# Minibinder design against an acidic surface of RNA 2',3'-cyclic phosphodiesterase

A surface rich in carboxylates and exposed backbone is well solvated, so a binder must make up for the water it displaces with well-placed charges and hydrogen bonds. This site on the Neuptuniibacter RNA 2',3'-cyclic phosphodiesterase posed that problem, with an acidic helix beside an acidic strand and a few nonpolar side chains among them. All structures and binding outcomes described here came from computation, not experiment.

Target sequence: MRLFLAIDIPDAIQDQVSELVCPELEQVRWISCQQLHITLVFIGEQPQHRLDEIIEATAETNFEPFPLKLSKIGHFKSGIIWLGVEESEPLKRLQKSLSHKIRSLGIELEQRKFIPHLTLGRCKQLTPEILSKVSTQGLGFETGFNVEAFQLKSSILKANGAEYVTEGEFLPD

Starting minibinder, 68 residues: RSLKFRLQLAYRRVRIAHGLDGPEEQKRMLRHLREFAKSGEDIEPLTDEERVELFAASYFAALEAEAQ

Modelled complex:
């Protein structure tokens, strides 16, 4: 099972974020509203029999609800176009706590710096034209919500893209 | 094992047993699980099997009420 921990985007925020989609950019594979999320920890491929211990360790994580603010269009060299997440100490603490619990199960995690973001779309080659169009569409865009849950998800690659299954949901204390 | 873990176990068992693999179905189940979880003291002493049955019964009753 290919697993990750994430914060799902509330429906009202999904509707606002959909305004950033530029469907005329046919080279970009836009993420469907139902699949919008902020990744906390990419766990990777795990045998199904480890799922219960991952859920148990994740469920031991305590957190209080906290606000997030989403603004500014950015990208990664890999072809990911994203909406940024403004700096949040509660988010950093949650991500660190989750990463620690997963590592304590003997699971290797990527050592990359945590850069929270909301993926909007992917393309094979990011051109200056694509970046300019998306940046203009997102100029001055800002939204926010209160984080009141996070999820463990599995991903399945299908012919029409990735599909996600929620394997568990975790509420604050 | 914590109640938080046992609630996720109930959700997963009901989801798998009833073939509820659509994203809208999972969202609806998890919304109901949040309401179910608010009964913490009432559901904590149950066995896993009893909790699975109670969650399933309350979920499908809620669906039936919505459909009229």
């Amino acid at each position: 099972m290919r697993l990750f921990l994430a914060i799902d985007i509330p429906d009202a925020i999904q509707d606002q974020v959909s305004e950033l989609v530029c469907p005329e950019l046919e080279q970009v594979r836009w993420i469907s509203c139902q699949q919008l999320h902020i990744t906390l920890v990419f766990i990777g491929e795990q045998p199904q029999h480890r799922l219960d211990e991952i859920i148990e360790a994740t469920a031991e994580t305590n957190f209080e609800p906290f606000p997030l603010k989403l603004s500014k269009i950015g990208h990664f060299k890999s072809g990911i176009i994203w909406l940024g997440v403004e700096e949040s100490e509660p988010l950093k603490r949650l991500q660190k706590s989750l990463s620690h619990k997963i590592r304590s199960l003997g699971i290797e995690l990527e050592q990359r710096k945590f850069i929270p973001h909301l993926t909007l779309g992917r393309c094979k080659q990011l051109t200056p034209e694509i970046l300019s169009k998306v940046s203009t569409q997102g100029l001055g865009f800002e939204t926010g919500f209160n984080v009141e849950a996070f999820q463990l998800k599995s991903s399945i690659l299908k012919a029409n893209g990735a599909e996600y299954v929620t394997e568990g949901e975790f509420l604050p204390d | 094992r914590s109640l938080k873990f046992r609630l996720q176990l109930a959700y997963r068992r009901v989801r798998i047993a009833h073939g509820l693999d659509g994203p809208e179905e999972q969202k609806r189940m998890l919304r109901h699980l949040r309401e179910f979880a608010k009964s913490g003291e009432d559901i904590e002493p149950l066995t896993d099997e009893e909790r699975v049955e109670l969650f399933a019964a309350s979920y499908f009753a809620a669906l039936e009420a919505e459909a009229q």

Each variant was made from the reference, the best design at that point, and compared with it. Substitutions always refer to the binder.

## Helix 2 and the strand face

E24H was predicted to be deleterious. Binder Glu24, in helix 2, had rested against target Gln34 and hydrogen-bonded to it, whereas histidine found no lasting partner. A carboxylate probably suited the neighboring amide better than an imidazole did.

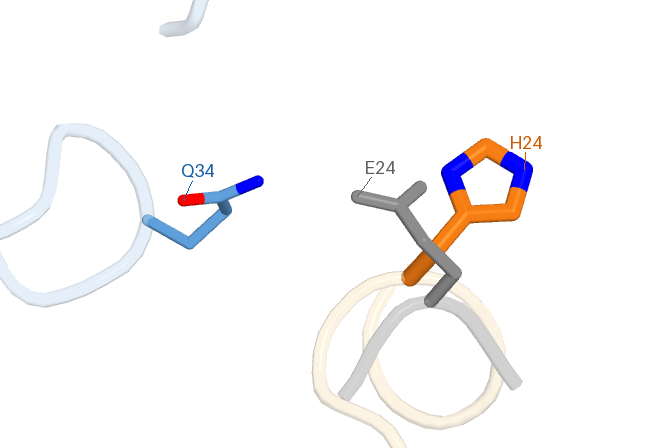
E24H beside target Gln34, with the old side chain gray, the new one orange and the target residue blue. Dashes in these pictures mark polar contacts in a single prediction; the discussion ignores those that don't recur across predictions.

R15E/L30H was predicted to be strongly deleterious. In helix 1, binder Arg15 had formed a salt bridge with target Glu167, while Leu30 in helix 2 had covered target Thr166 and Glu169. The variant could not be placed reliably. Charge repulsion and the loss of nonpolar cover were both plausible causes, but could not be separated.

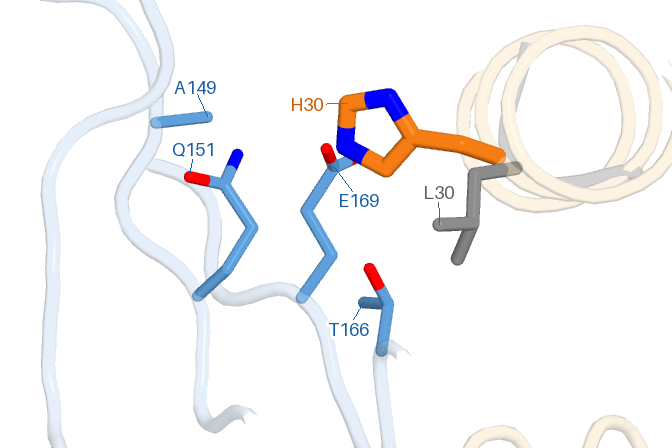
L30H laid onto the reference pose, near target Ala149, Gln151, Thr166 and Glu169.

## The N-terminal segment between target helix and strand

The prediction for R1K/F5L was strongly deleterious. Binder Arg1, in the opening loop, had paired with target Glu56, which lysine only grazed. In helix 1, Leu5 kept the contacts of Phe5 with target Ile55 and Glu56 but missed Asp52, and binder Arg12 lost its salt bridge to that aspartate. Although charge and hydrophobicity were conserved, the smaller groups may together have loosened this end of the helix.

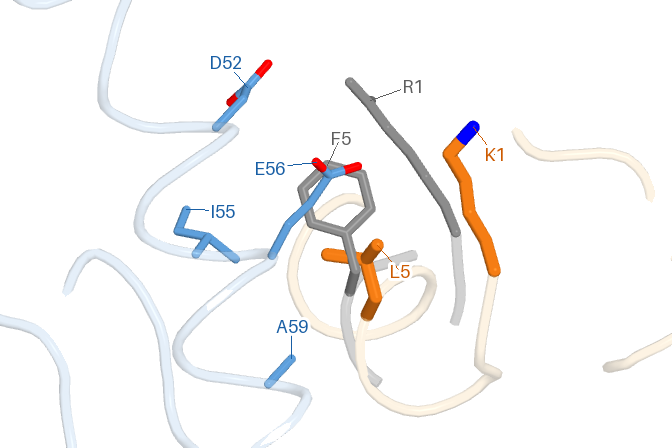
R1K/F5L with target Asp52, Ile55, Glu56 and Ala59.

Q8N was predicted to be beneficial and became the reference. Binder Gln8, in helix 1, had touched target Ile55, Gly168, Glu169 and Phe170 and hydrogen-bonded to the Glu169 backbone. Asparagine, one methylene shorter, kept that bond and the Gly168 contact. The reduced packing did not explain the gain, though a less flexible amide may have made the same bond at a lower entropic cost.

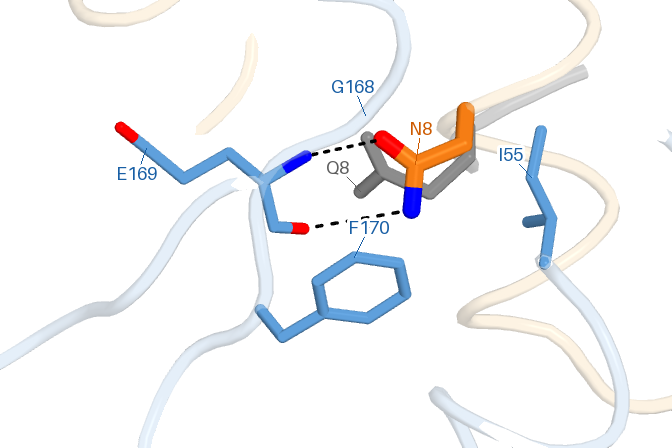
Q8N with target Ile55, Gly168, Glu169 and Phe170.

N8S/Q26F gave a strongly deleterious prediction. Binder Ser8 still bonded to the backbone of target Glu169 but no longer lay against Gly168. In helix 2, Phe26 touched target Val165 and Thr166 but could not reproduce the hydrogen bond from binder Gln26 to the Thr166 backbone. Either loss could have mattered, and new backbone bonds from binder Lys4 and Arg15 evidently did not compensate.

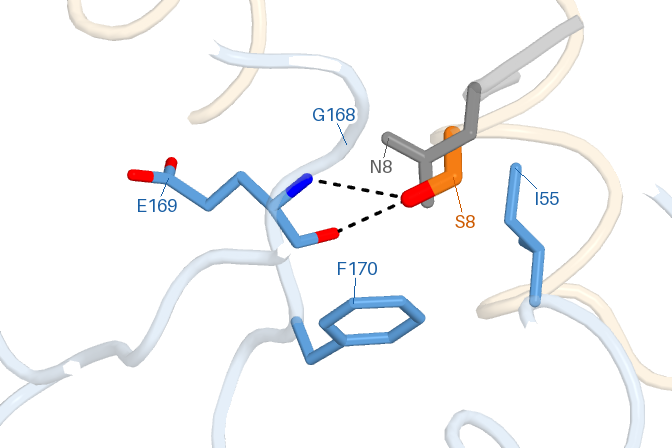
N8S with target Ile55, Gly168, Glu169 and Phe170.

Y11Q/R15A, both in helix 1, was predicted to be strongly deleterious. Binder Tyr11 had lain along target Thr166 and Glu167 and bonded to the Thr166 backbone, while binder Arg15 had paired with Glu167. Neither replacement held a steady contact, and binder Arg12 also lost its bridge to target Glu167. The pair probably left this stretch of strand short of polar partners.

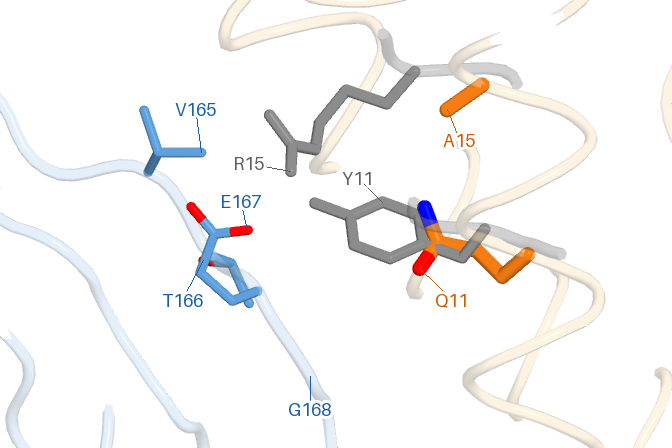
Y11Q/R15A with target Val165, Thr166, Glu167 and Gly168.

## Helix 2 along the edge of the site

E24D was predicted to be neutral and was not kept. Binder Glu24 only brushed target Gln34 in this reference, whereas aspartate hydrogen-bonded to it. Taken with E24H, this suggested that an acidic side chain of either length suited the position, with the bond itself adding little.

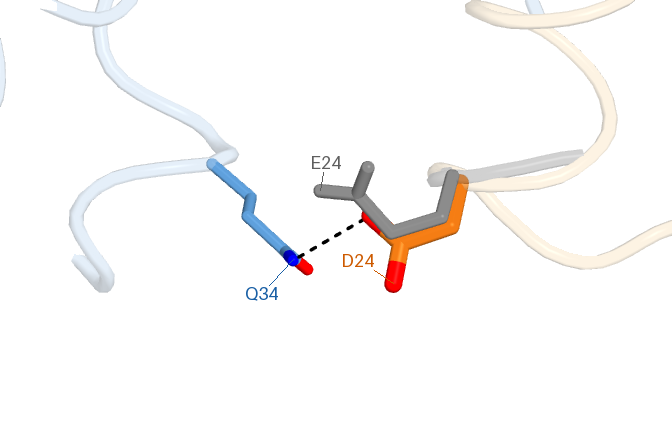
E24D beside target Gln34.

M29L/L33F, in helix 2, was predicted to be beneficial and joined Q8N in the reference. Binder position 29 had no steady target contact with either side chain. Binder Phe33 reached target Glu169 and Leu171, which Leu33 had not. Nearby, binder Gln26 gained a bond to the backbone of target Tyr164, and binder Lys27 settled against target Asp11. The gain may have come from the larger ring, a better-seated helix or both.

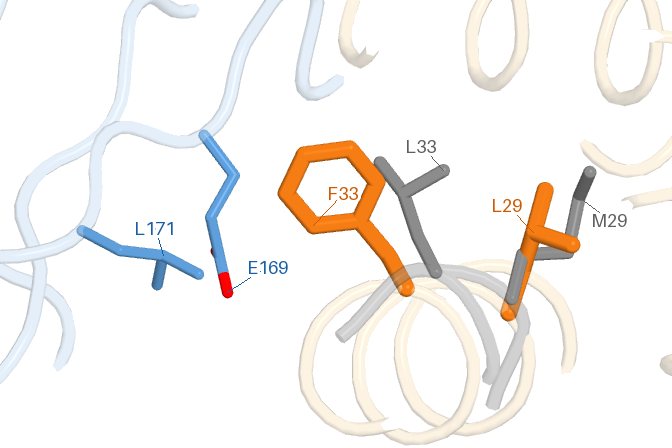
M29L/L33F with target Glu169 and Leu171.

## The strand backbone

Y11E/P23L was predicted to be strongly deleterious. Binder Tyr11 had bonded to the backbone of target Thr166, while Pro23 in helix 2 had only skimmed target Gln34. No reliable arrangement of the complex emerged. Trading a ring for a carboxylate beside the acidic strand was a likely cause, though removing proline could also have altered helix 2.

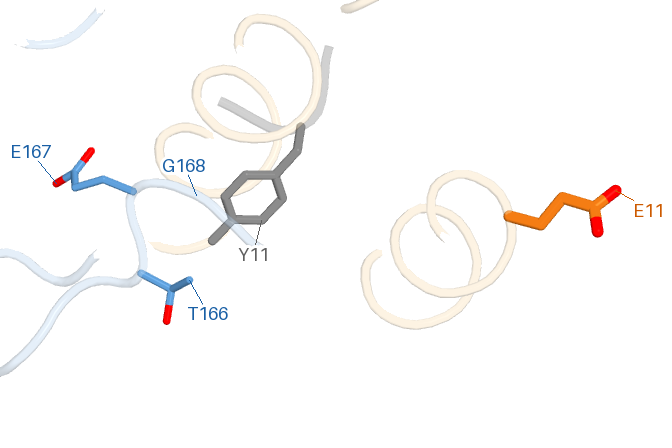
Y11E laid onto the reference pose, near target Thr166, Glu167 and Gly168.

For N8R, the predicted effect was deleterious. Binder Asn8 touched target Ile55 and Gly168 in this reference. Arginine kept Ile55 and the Glu169 backbone bond but exchanged Gly168 for Phe170. Binder Tyr11 lost its hold on target Thr166, and binder Lys4 its bond to the backbone of target Leu171. Despite a complementary charge, the long side chain seemed to displace its neighbors.

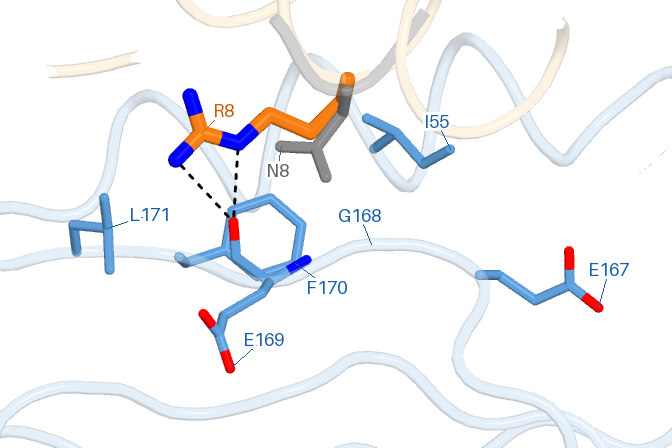
N8R with target Ile55 and Glu167 through Leu171.

## The C-terminal part of helix 2

D42G was neutral in the prediction and was not adopted. Neither aspartate nor glycine at this binder position engaged the target. Contacts of binder Lys27 with target Asp11 and of binder Phe33 with target Leu171 were reduced or lost, at no apparent cost.

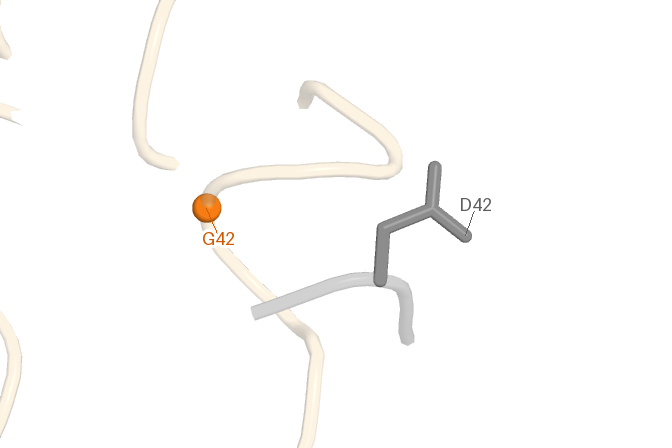
D42G with the reference binder laid onto the variant's pose, and no target residue close enough to draw.

F33Q was predicted to be neutral, so phenylalanine stayed. The ring had lain against target Glu169 and Leu171, whereas glutamine scarcely reached Glu169. The contacts that binder Gln26 and Lys27 had gained with M29L/L33F also vanished. This cast doubt on aromatic packing as the source of that earlier gain, although M29L was never tested alone.

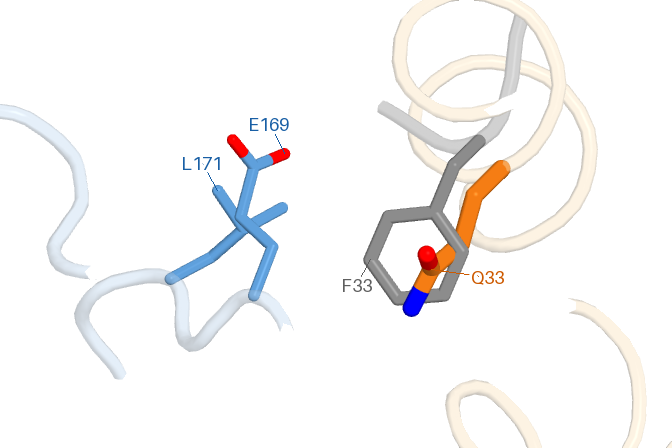
F33Q with target Glu169 and Leu171.

## Helix 1 and the surrounding carboxylates

The prediction for F5Y was neutral, leaving the reference unchanged. Tyrosine preserved the ring's packing against target Asp52, Ile55 and Glu56 and added a hydrogen bond to Asp52. Binder Arg12 lost its salt bridge to the same aspartate, so one polar interaction may simply have replaced another.

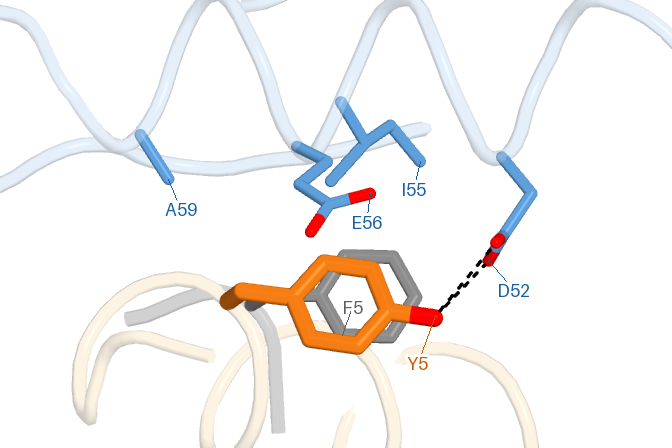
F5Y with target Asp52, Ile55, Glu56 and Ala59.

R12M/R34W was predicted to be strongly deleterious. Binder Arg12 had stretched from helix 1 across target Leu51, Ile55 and Glu167 and paired with Asp52, but methionine retained only Leu51. In helix 2, Trp34 replaced the Arg34 salt bridge to target Glu169 with a hydrogen bond and touched target Glu148, Ala149 and Leu171. The added surface apparently could not offset removing positive charges from an acidic site.

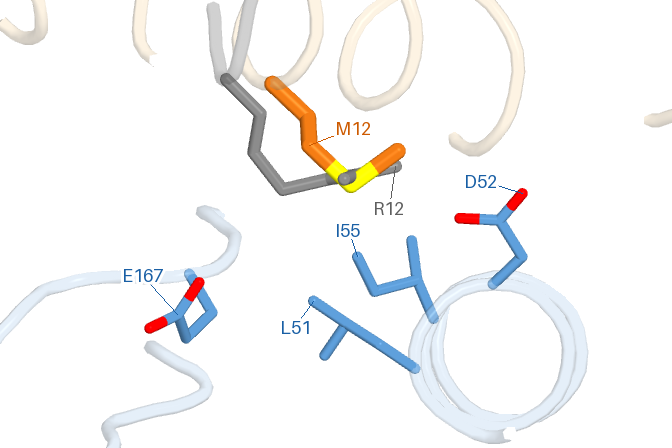
R12M with target Leu51, Asp52, Ile55 and Glu167.

R12L alone was predicted to be deleterious. Like methionine, leucine touched only target Leu51, and binder Phe5 again lost contact with target Asp52. This variant isolated position 12 and suggested that arginine's combination of reach and charge mattered there.

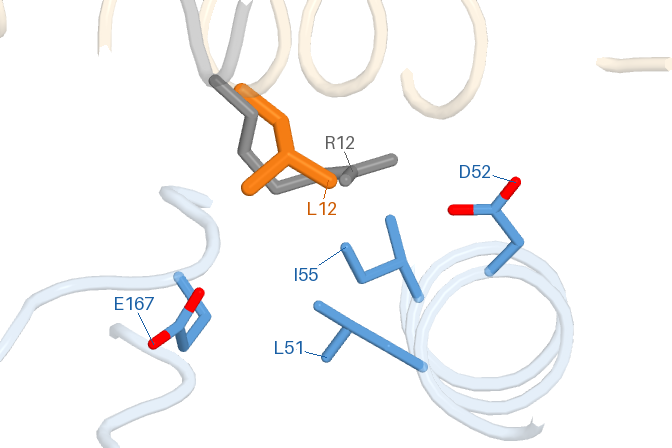
R12L with target Leu51, Asp52, Ile55 and Glu167.

For Y11T/D21L, the prediction was strongly deleterious. Binder Tyr11 had packed against and bonded to target Thr166, while Asp21, in the binder's connecting loop, had hardly reached target Val165. The variant had no dependable placement. Threonine was probably too short to stand in for tyrosine, but an effect on the loop could not be excluded.

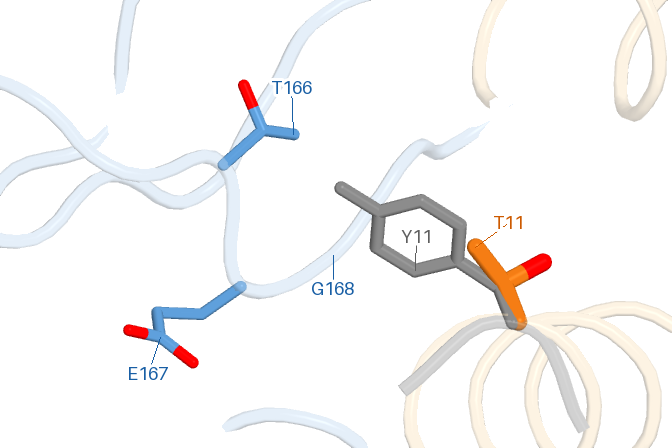
Y11T with target Thr166, Glu167 and Gly168.

R12L/K27M was predicted to be strongly deleterious. It removed the charges that had linked binder Arg12 to target Asp52 and binder Lys27, in helix 2, to target Asp11, and the complex could not be modelled with confidence. Because R12L alone had cost less, Lys27 appeared to contribute, at least once Arg12 was gone.

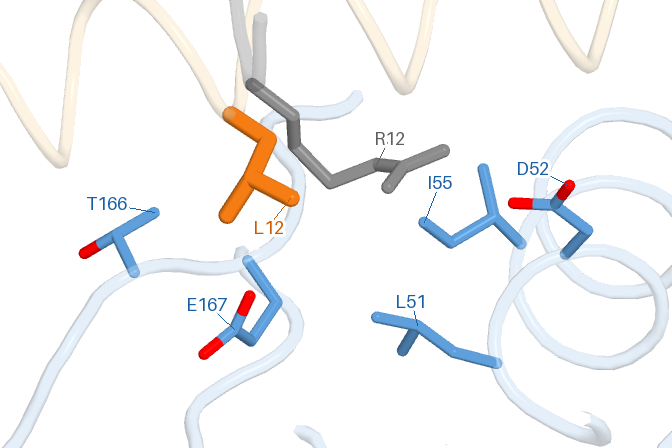
R12L laid onto the reference pose, near target Leu51, Asp52, Ile55, Thr166 and Glu167.

## The whole interface

The best design carried Q8N/M29L/L33F. Together these substitutions were predicted to be strongly beneficial relative to the start, and the interface was modelled with confidence.

Final sequence: RSLKFRLNLAYRRVRIAHGLDGPEEQKRLLRHFREFAKSGEDIEPLTDEERVELFAASYFAALEAEAQ

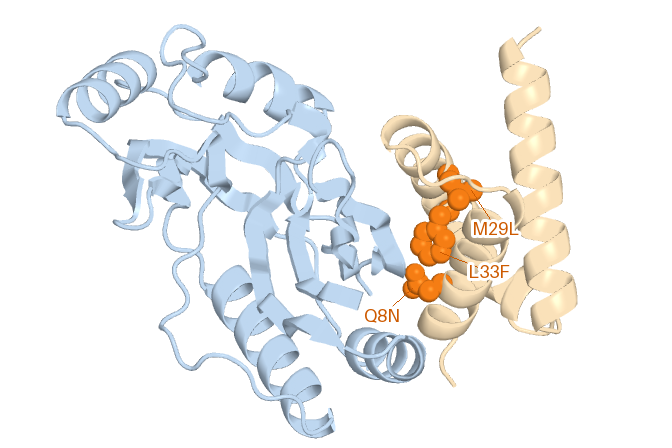
The final complex, with the target pale blue, the binder pale orange and the side chains that differ from the start as orange spheres.

The predictions favored a binder that met the target's carboxylates with long, positive side chains. Binder Arg12, against target Asp52, had the clearest support, followed by Lys27 against target Asp11. Binder Arg1, Arg15 and Arg34 paired with target Glu56, Glu167 and Glu169, respectively, but were changed only alongside other positions.

Along the target strand, the predictions favored side chains that hydrogen-bonded to the backbone: a compact asparagine at binder position 8 and, on the evidence of paired substitutions, Tyr11 and Gln26. Packing came from an aromatic ring at binder position 5 and leucine at 30. Position 24 accepted either acidic residue, while 33 and 42 tolerated the changes tried singly. The choices to avoid were arginine at 8, histidine at 24, nonpolar replacements for Arg12 and, more tentatively, new carboxylates facing the strand.